Side-chain swaps in a minibinder against a DUF3558 protein

A tryptophan sat on a β-strand at the binding site of the target, a DUF3558 domain-containing protein from Actinomycetota, amid a mix of nonpolar, polar and charged residues. The binder was a 70-residue miniprotein. All structures and binding effects described here were predicted by computation, and none was measured at the bench.

Target sequence: MHRSLLPFVVGSAFTLLAGCGGDDSPTATQAPTTTAPLTGACTLITAADVSALFASGIGPGTATSTDDRCSLDVVTANNAVRGTILLSGSGIPFETAKQNAIGLGMTVTEIDGIGDGAFFTNDGEQYWVAVGVGDNTYDAAVTFRGGASPPPADQLQATLERLVAAYVATL

Starting binder sequence: MSILEIWKEKLLKENPGMSADYLAMILRAQLRRLKEEGSVVVGGEEFLASIYPPYLDEEDSIEEVAYSER

Folding the sequences together gives this model.
Amino acid sequence: MHRSLLPFVVGSAFTLLAGCGGDDSPTATQAPTTTAPLTGACTLITAADVSALFASGIGPGTATSTDDRCSLDVVTANNAVRGTILLSGSGIPFETAKQNAIGLGMTVTEIDGIGDGAFFTNDGEQYWVAVGVGDNTYDAAVTFRGGASPPPADQLQATLERLVAAYVATL
Amino acid sequence: MSILEIWKEKLLKENPGMSADYLAMILRAQLRRLKEEGSVVVGGEEFLASIYPPYLDEEDSIEEVAYSER
């Protein structure tokens, strides 16, 4: 094993962290990408959405998607999971979804002006906006894990409202 | 049969079109509520992992909670 390549290669391409603050791609830098590009319904989740829900330095991790469903883990630079963003239909009518939340003792905050009805709810770890469209309900949800803290409630709700609105527009 | 299985069966009986995602969200909310009330539910996190795979990514957030009579 020879060091003839290591000295200059390591020195020039070694980005052990010192390069991460660099200026090669300042401003409007591309969001941290997962191993693979997002597909299906996960393409509805923007870097701005992730930044609105999570602390800086947290970005997309493992994603599972179809044209009408997204489950996106969000991770630190070390791949520690800090949460999951879900876009999914519940398969039940809106009033049933609302009564289920009420019956489970969860706080329900009604939202005017979206779909046939909407509410925001949470259990202290999962937060979601549910929207009725026709005979179905659609959710934009986020779960905070690994010690991640939710953002201020108004920012959290507004972000989930944007996500669920974008989601139902594609159905 | 665990209490989570009982709730799962009740939810599906009352709402047969319910998606697996929504079912898991609701059952997770119930488990969380029981933990906050000091109740113990044996195998609750493993049960949720069986119906909501993304939950498996965070072992540290999974606590085994034993339901016991008081």

The binder's second helix lay across the site. Its D21 met target R69, its M25 rested against the tryptophan, W128, and its R32 reached target E125. A script chose the swaps, applying them in pairs to the best binder so far, called the working design.

D21K+E58P gave a far poorer predicted binder. Binder D21, in helix 2, had formed a salt bridge with target R69, hydrogen-bonded to S88 and rested against L86, while E58 in helix 3 only grazed target G146. The mutant could not be placed reliably. Lysine would face the arginine with a like charge, a plausible cause, although proline could also have disturbed helix 3.

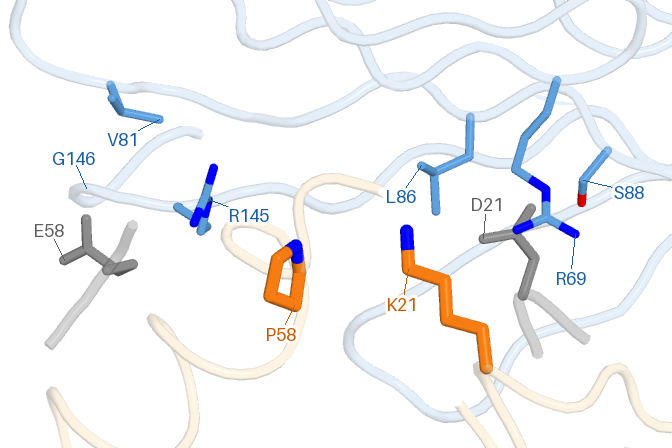
D21K+E58P near target R69, L86, S88, R145 and G146, with old side chains in gray, new ones in orange and target residues in blue. Throughout, dashed lines are the polar contacts of just the one model drawn; the text follows the consensus of the predictions, so the two can differ.

With Y22D+E36Y, predicted affinity was much lower. Y22 in binder helix 2 had lain against target S90 and I92 and hydrogen-bonded to N100, whereas E36, farther along the helix, scarcely reached target D123. No convincing binding mode emerged. A short, charged aspartate could neither cover the isoleucine nor easily match the tyrosine's reach, making it the likelier culprit.

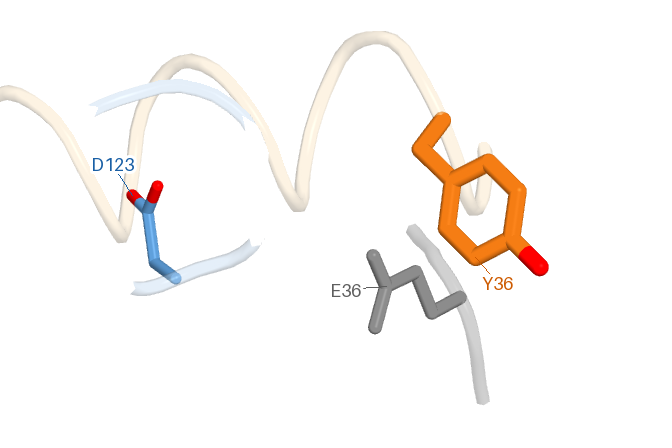
E36Y beside target D123, with the mutant laid onto the earlier design's pose.

R28D+S61T was predicted to be neutral. Aspartate at position 28 of helix 2 touched target Q126, as arginine had, and position 61 in helix 3 made no lasting contact with either side chain. The binder shifted, and its R32 gained a salt bridge with target D123, which may have helped accommodate the charge reversal. The starting sequence remained the working design.

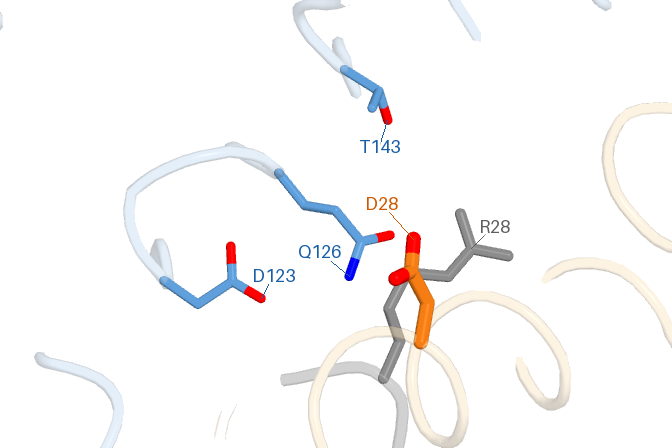
R28D with target D123, Q126 and T143.

M18F+A29D was expected to reduce affinity sharply. Binder M18, in the loop before helix 2, had leaned on target I92, and A29 in that helix had sat against target D123. The mutant's position was uncertain. Aspartate at 29 would bring two carboxylates together, and a rigid phenyl ring at 18 might fit less easily than methionine, so either could have been responsible.

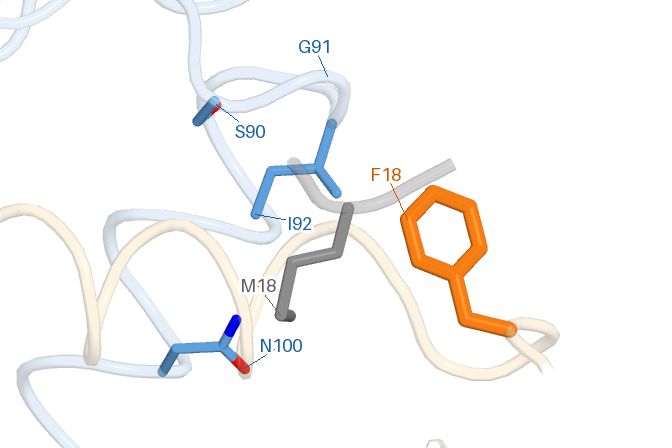
M18F near target S90, G91, I92 and N100, with the mutant laid onto the earlier design's pose.

N15V+M25F was predicted to be severely damaging. The binder's loop residue N15 had touched target I92. M25 had nestled among target L86, W128 and D139, with a backbone hydrogen bond involving Q126. No dependable complex was obtained. Phenylalanine is also hydrophobic, but it may have been too broad and stiff for a space that methionine could bend into, though this pair alone did not clear the valine.

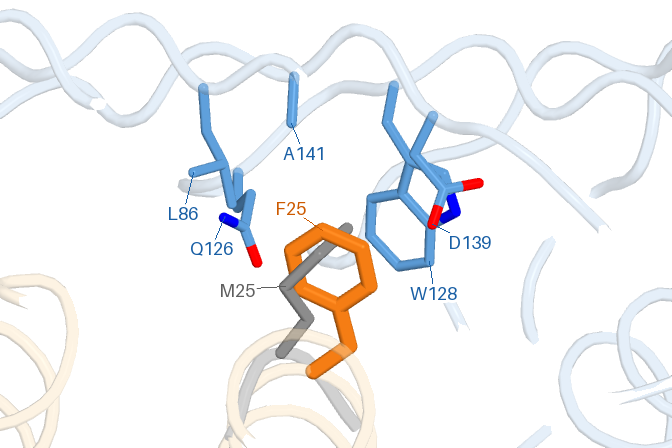
M25F among target L86, Q126, W128, D139 and A141.

Predicted affinity was lower for I26A+R32K. In helix 2, I26 had packed against target L104, but alanine only brushed L104 and W128. Lysine at 32 stayed beside target D123 and E125 and hydrogen-bonded to the D123 backbone, yet lacked arginine's salt bridge with E125. The binder moved, rearranging the backbone hydrogen bonds between its G17 and S19 and target S90 and G91. Thinner nonpolar packing and the missing bridge could both have contributed.

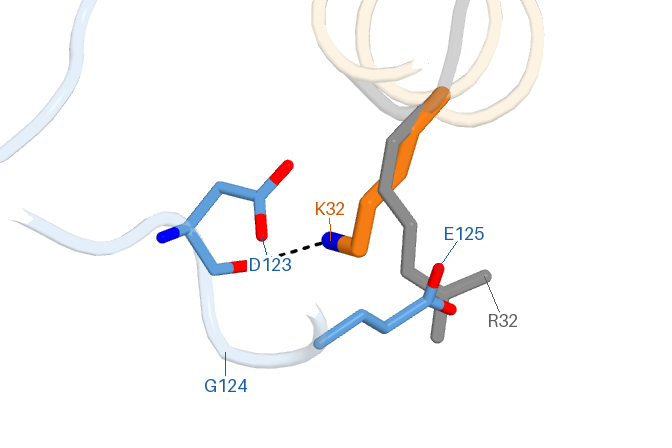
R32K next to target D123, G124 and E125.

I26P+L56M made a much poorer predicted binder. The swaps replaced the binder isoleucine resting on target L104 and a loop leucine that had hardly met target R145, and the mutant found no trustworthy placement. Proline lacks the amide hydrogen needed in the middle of a helix, so it probably distorted helix 2, which carried most of the contacts.

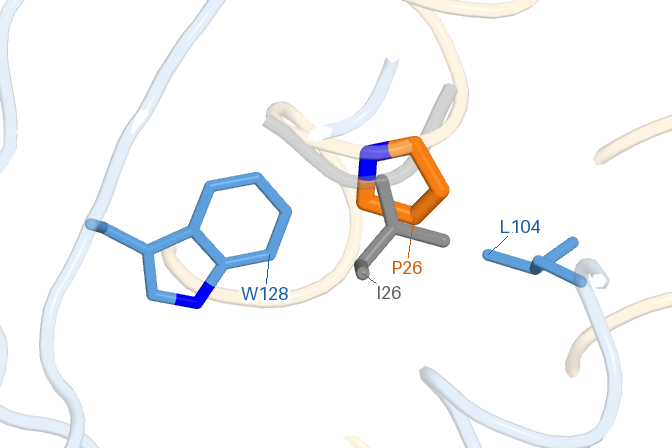
I26P facing target L104 and W128.

N15F+Y52E was predicted to be tolerated, with no clear gain. Phenylalanine extended the binder loop's contact from target I92 to P93 and T96. Glutamate at loop position 52 gave up the tyrosine's faint contact with target R69 and L86, and the pose shifted. The extra packing either mattered little or was offset, and the mutant was not kept.

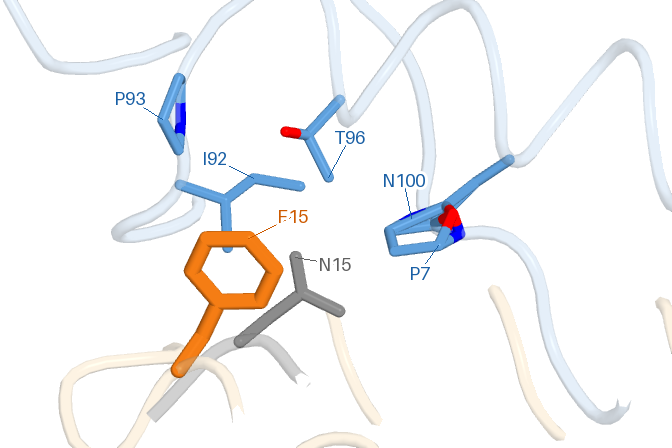
N15F near target I92, P93, T96 and N100.

D21N+A29Y was predicted to be strongly deleterious. Asparagine kept the shape of binder D21 but removed the charge that paired with target R69, while tyrosine put a large ring where A29 had fitted against target D123. The complex could not be modelled with confidence. Both positions had now been changed in two heavily penalized mutants, suggesting a need for an acid at 21 and a small residue at 29, though neither was tested alone.

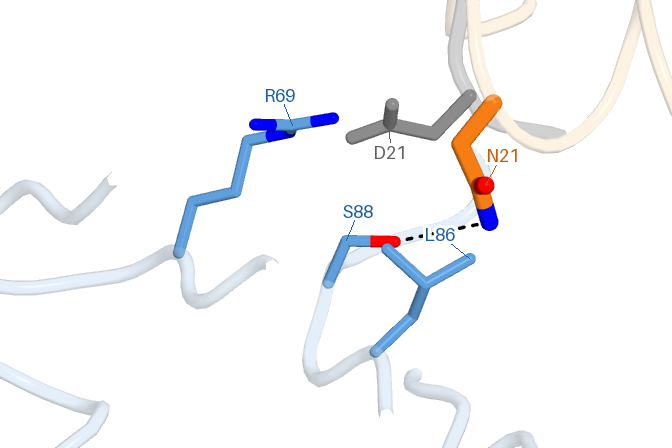
D21N with target R69, L86 and S88.

I26G+D57Q was expected to reduce affinity. Glycine left only a trace of the binder isoleucine's contact with target L104, and glutamine at loop position 57 lost the aspartate's marginal contact with target R145. The binder shifted and its W7 came against L104, without making up the deficit. As with alanine, trimming position 26 seemed to leave the leucine poorly covered, and glycine may also have loosened the helix.

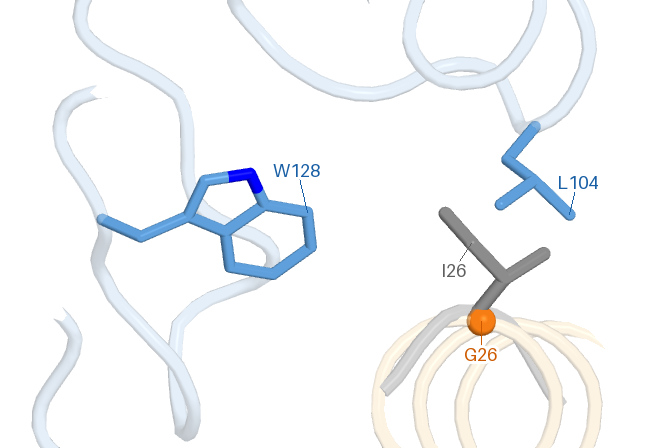
I26G opposite target L104 and W128.

For M25F+R28D, predicted affinity was far lower. Binder M25 had filled the space by target L86, W128 and D139, with R28 alongside Q126, and the mutant had no credible docked arrangement. Because R28D had been tolerated in another pair, while both mutants carrying M25F fared very badly, the phenylalanine was the probable cause.

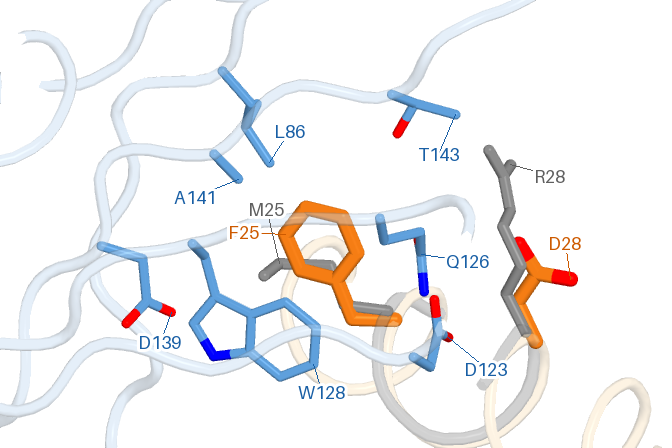
M25F+R28D near target L86, Q126, W128, D139 and T143.

K10A+Q30N gave a far better predicted binder. Position 10 in helix 1 had no persistent target contact before or after, and the shorter asparagine at position 30 of helix 2 touched target L104, as glutamine had. The binder settled differently: its S19 gained a hydrogen bond to the backbone of target S90, its A29 packed against L104, and its E59 came near the like-charged target E125. The swapped residues' own contacts did not explain the gain, which may have come from this repositioning, and neither swap could be credited alone. The mutant became the working design.

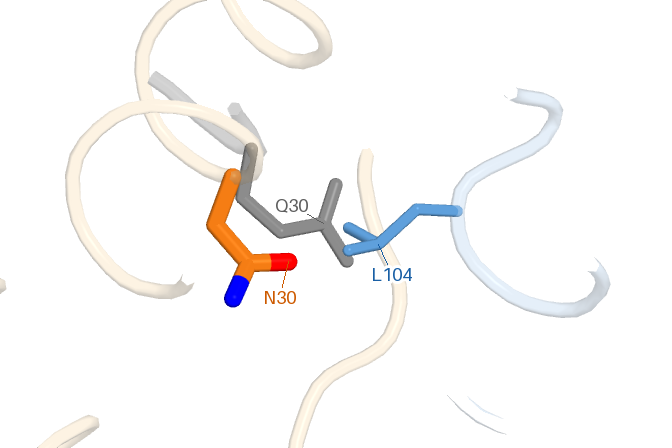
Q30N beside target L104.

I26M+Y55P was expected to enhance affinity. Methionine kept the isoleucine's contact with target L104 and also reached W128, while binder loop position 55 had no steady contact as tyrosine or proline. Binder R28 traded a salt bridge with target E125 for a hydrogen bond to Q126, and binder E59 came against target R145. A long, flexible side chain bridging leucine and tryptophan fitted the earlier losses with alanine and glycine, although the proline might have helped by stiffening its loop. Both swaps joined the working design, alongside K10A+Q30N.

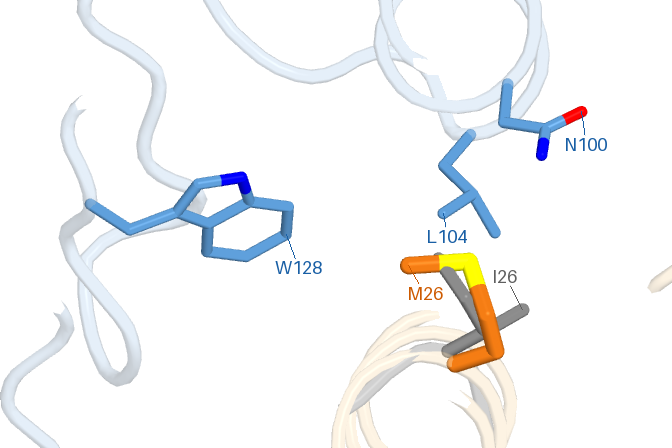
I26M with target N100, L104 and W128.

Against this working design, S19R+R32N was predicted to be highly damaging. The binder's small loop serine had hydrogen-bonded to the backbone of target G89 and S90. R32 had bonded to the backbone of target D123 and formed a salt bridge with E125. The mutant had no well-defined position. Arginine probably crowded the close approach between the loops, and asparagine may have been too short to replace R32.

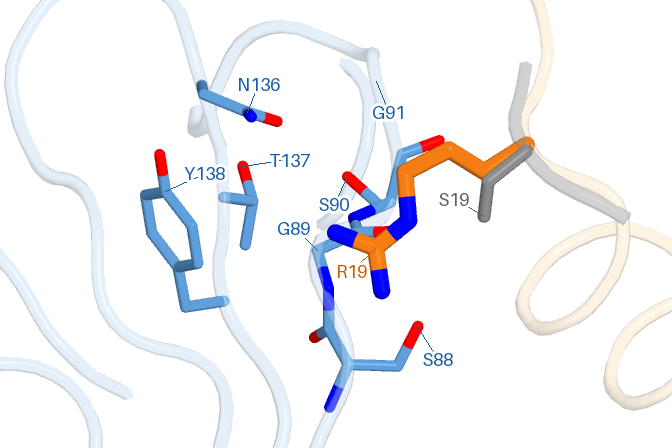
S19R near target S88, G89, S90 and G91, with the mutant laid onto the earlier design's pose.

Predicted affinity was also much lower with Y22R+R28Q. Binder Y22 had still covered target S90 and I92 and bonded to N100, while R28 had lain along target E125, Q126 and T143, hydrogen-bonding to Q126. No reliable pose remained. Losses with both aspartate and arginine at 22 suggested that the uncharged aromatic ring mattered, though R28 had more contacts than at the start and its replacement could have added to the cost.

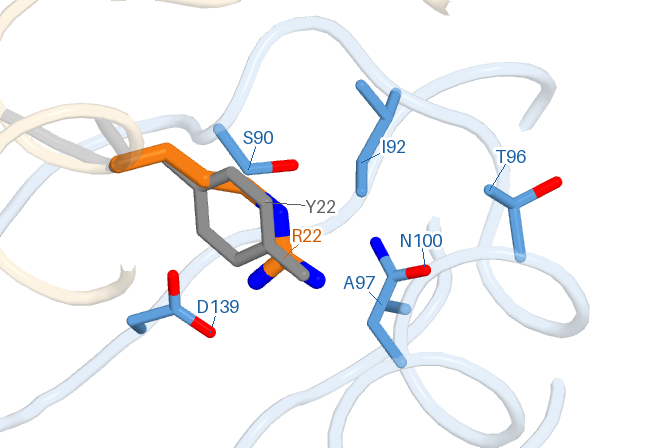
Y22R near target S90, I92, T96 and N100, with the mutant laid onto the earlier design's pose.

N15S+R32H left predicted affinity about the same. Serine at binder position 15 only skimmed target I92 and T96, where asparagine had packed on I92. Histidine at 32 kept the bond to the target D123 backbone and replaced the E125 salt bridge with a hydrogen bond, while binder R33 lost its bond to the backbone of target G103. A salt bridge at 32 therefore seemed dispensable when a hydrogen bond to E125 remained. The working design was unchanged.

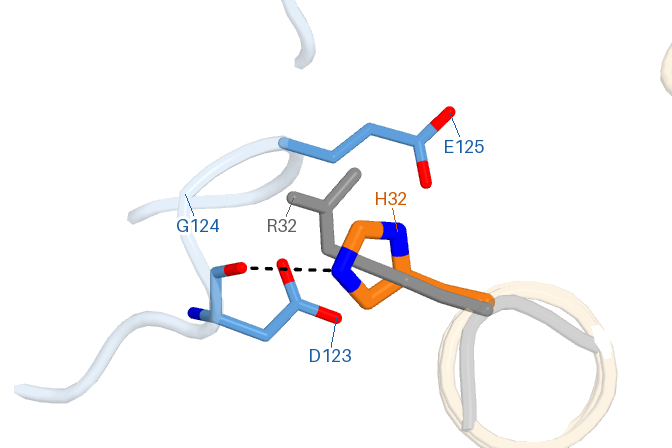
R32H beside target D123, G124 and E125.

The best design overall carried K10A+I26M+Q30N+Y55P. It was a far better predicted binder than the starting design, and its interface was modelled with confidence.

Final binder sequence: MSILEIWKEALLKENPGMSADYLAMMLRANLRRLKEEGSVVVGGEEFLASIYPPPLDEEDSIEEVAYSER

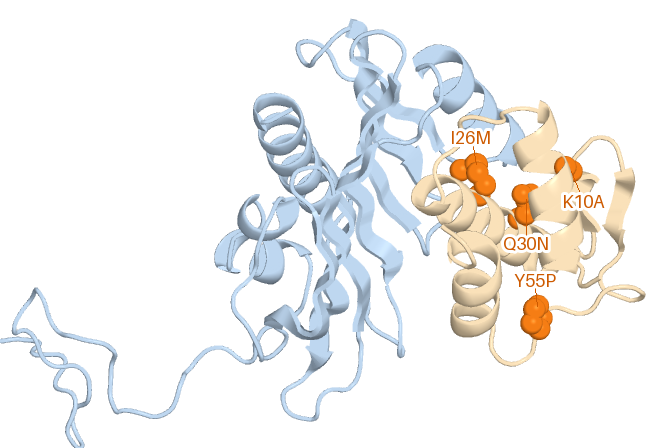
The final complex, with the target in pale blue, the binder in pale orange and side chains that differ from the start as orange spheres.

The predictions favored an interface carried by binder helix 2 and the loop before it, with the caution that every swap was tested in a pair. Its nonpolar center was best served by flexible methionines, at 25 against target L86 and W128 and at 26 across L104 and W128, with tyrosine at 22 covering I92 and bonding to N100. Around these, the favored binder had a small serine at 19 for the target's G89 and S90 backbone, aspartate at 21 for R69, alanine at 29 against L104, and a donor at 32, arginine or histidine, able to bond to E125. Asparagine at 30 and alanine at 10 came with the largest predicted gain, while positions 15 and 28 accepted some variation. The predictions argued against losing the acid at 21, a charge at 22, phenylalanine at 25, tiny residues or proline at 26, bulk at 19, and bulk or negative charge at 29.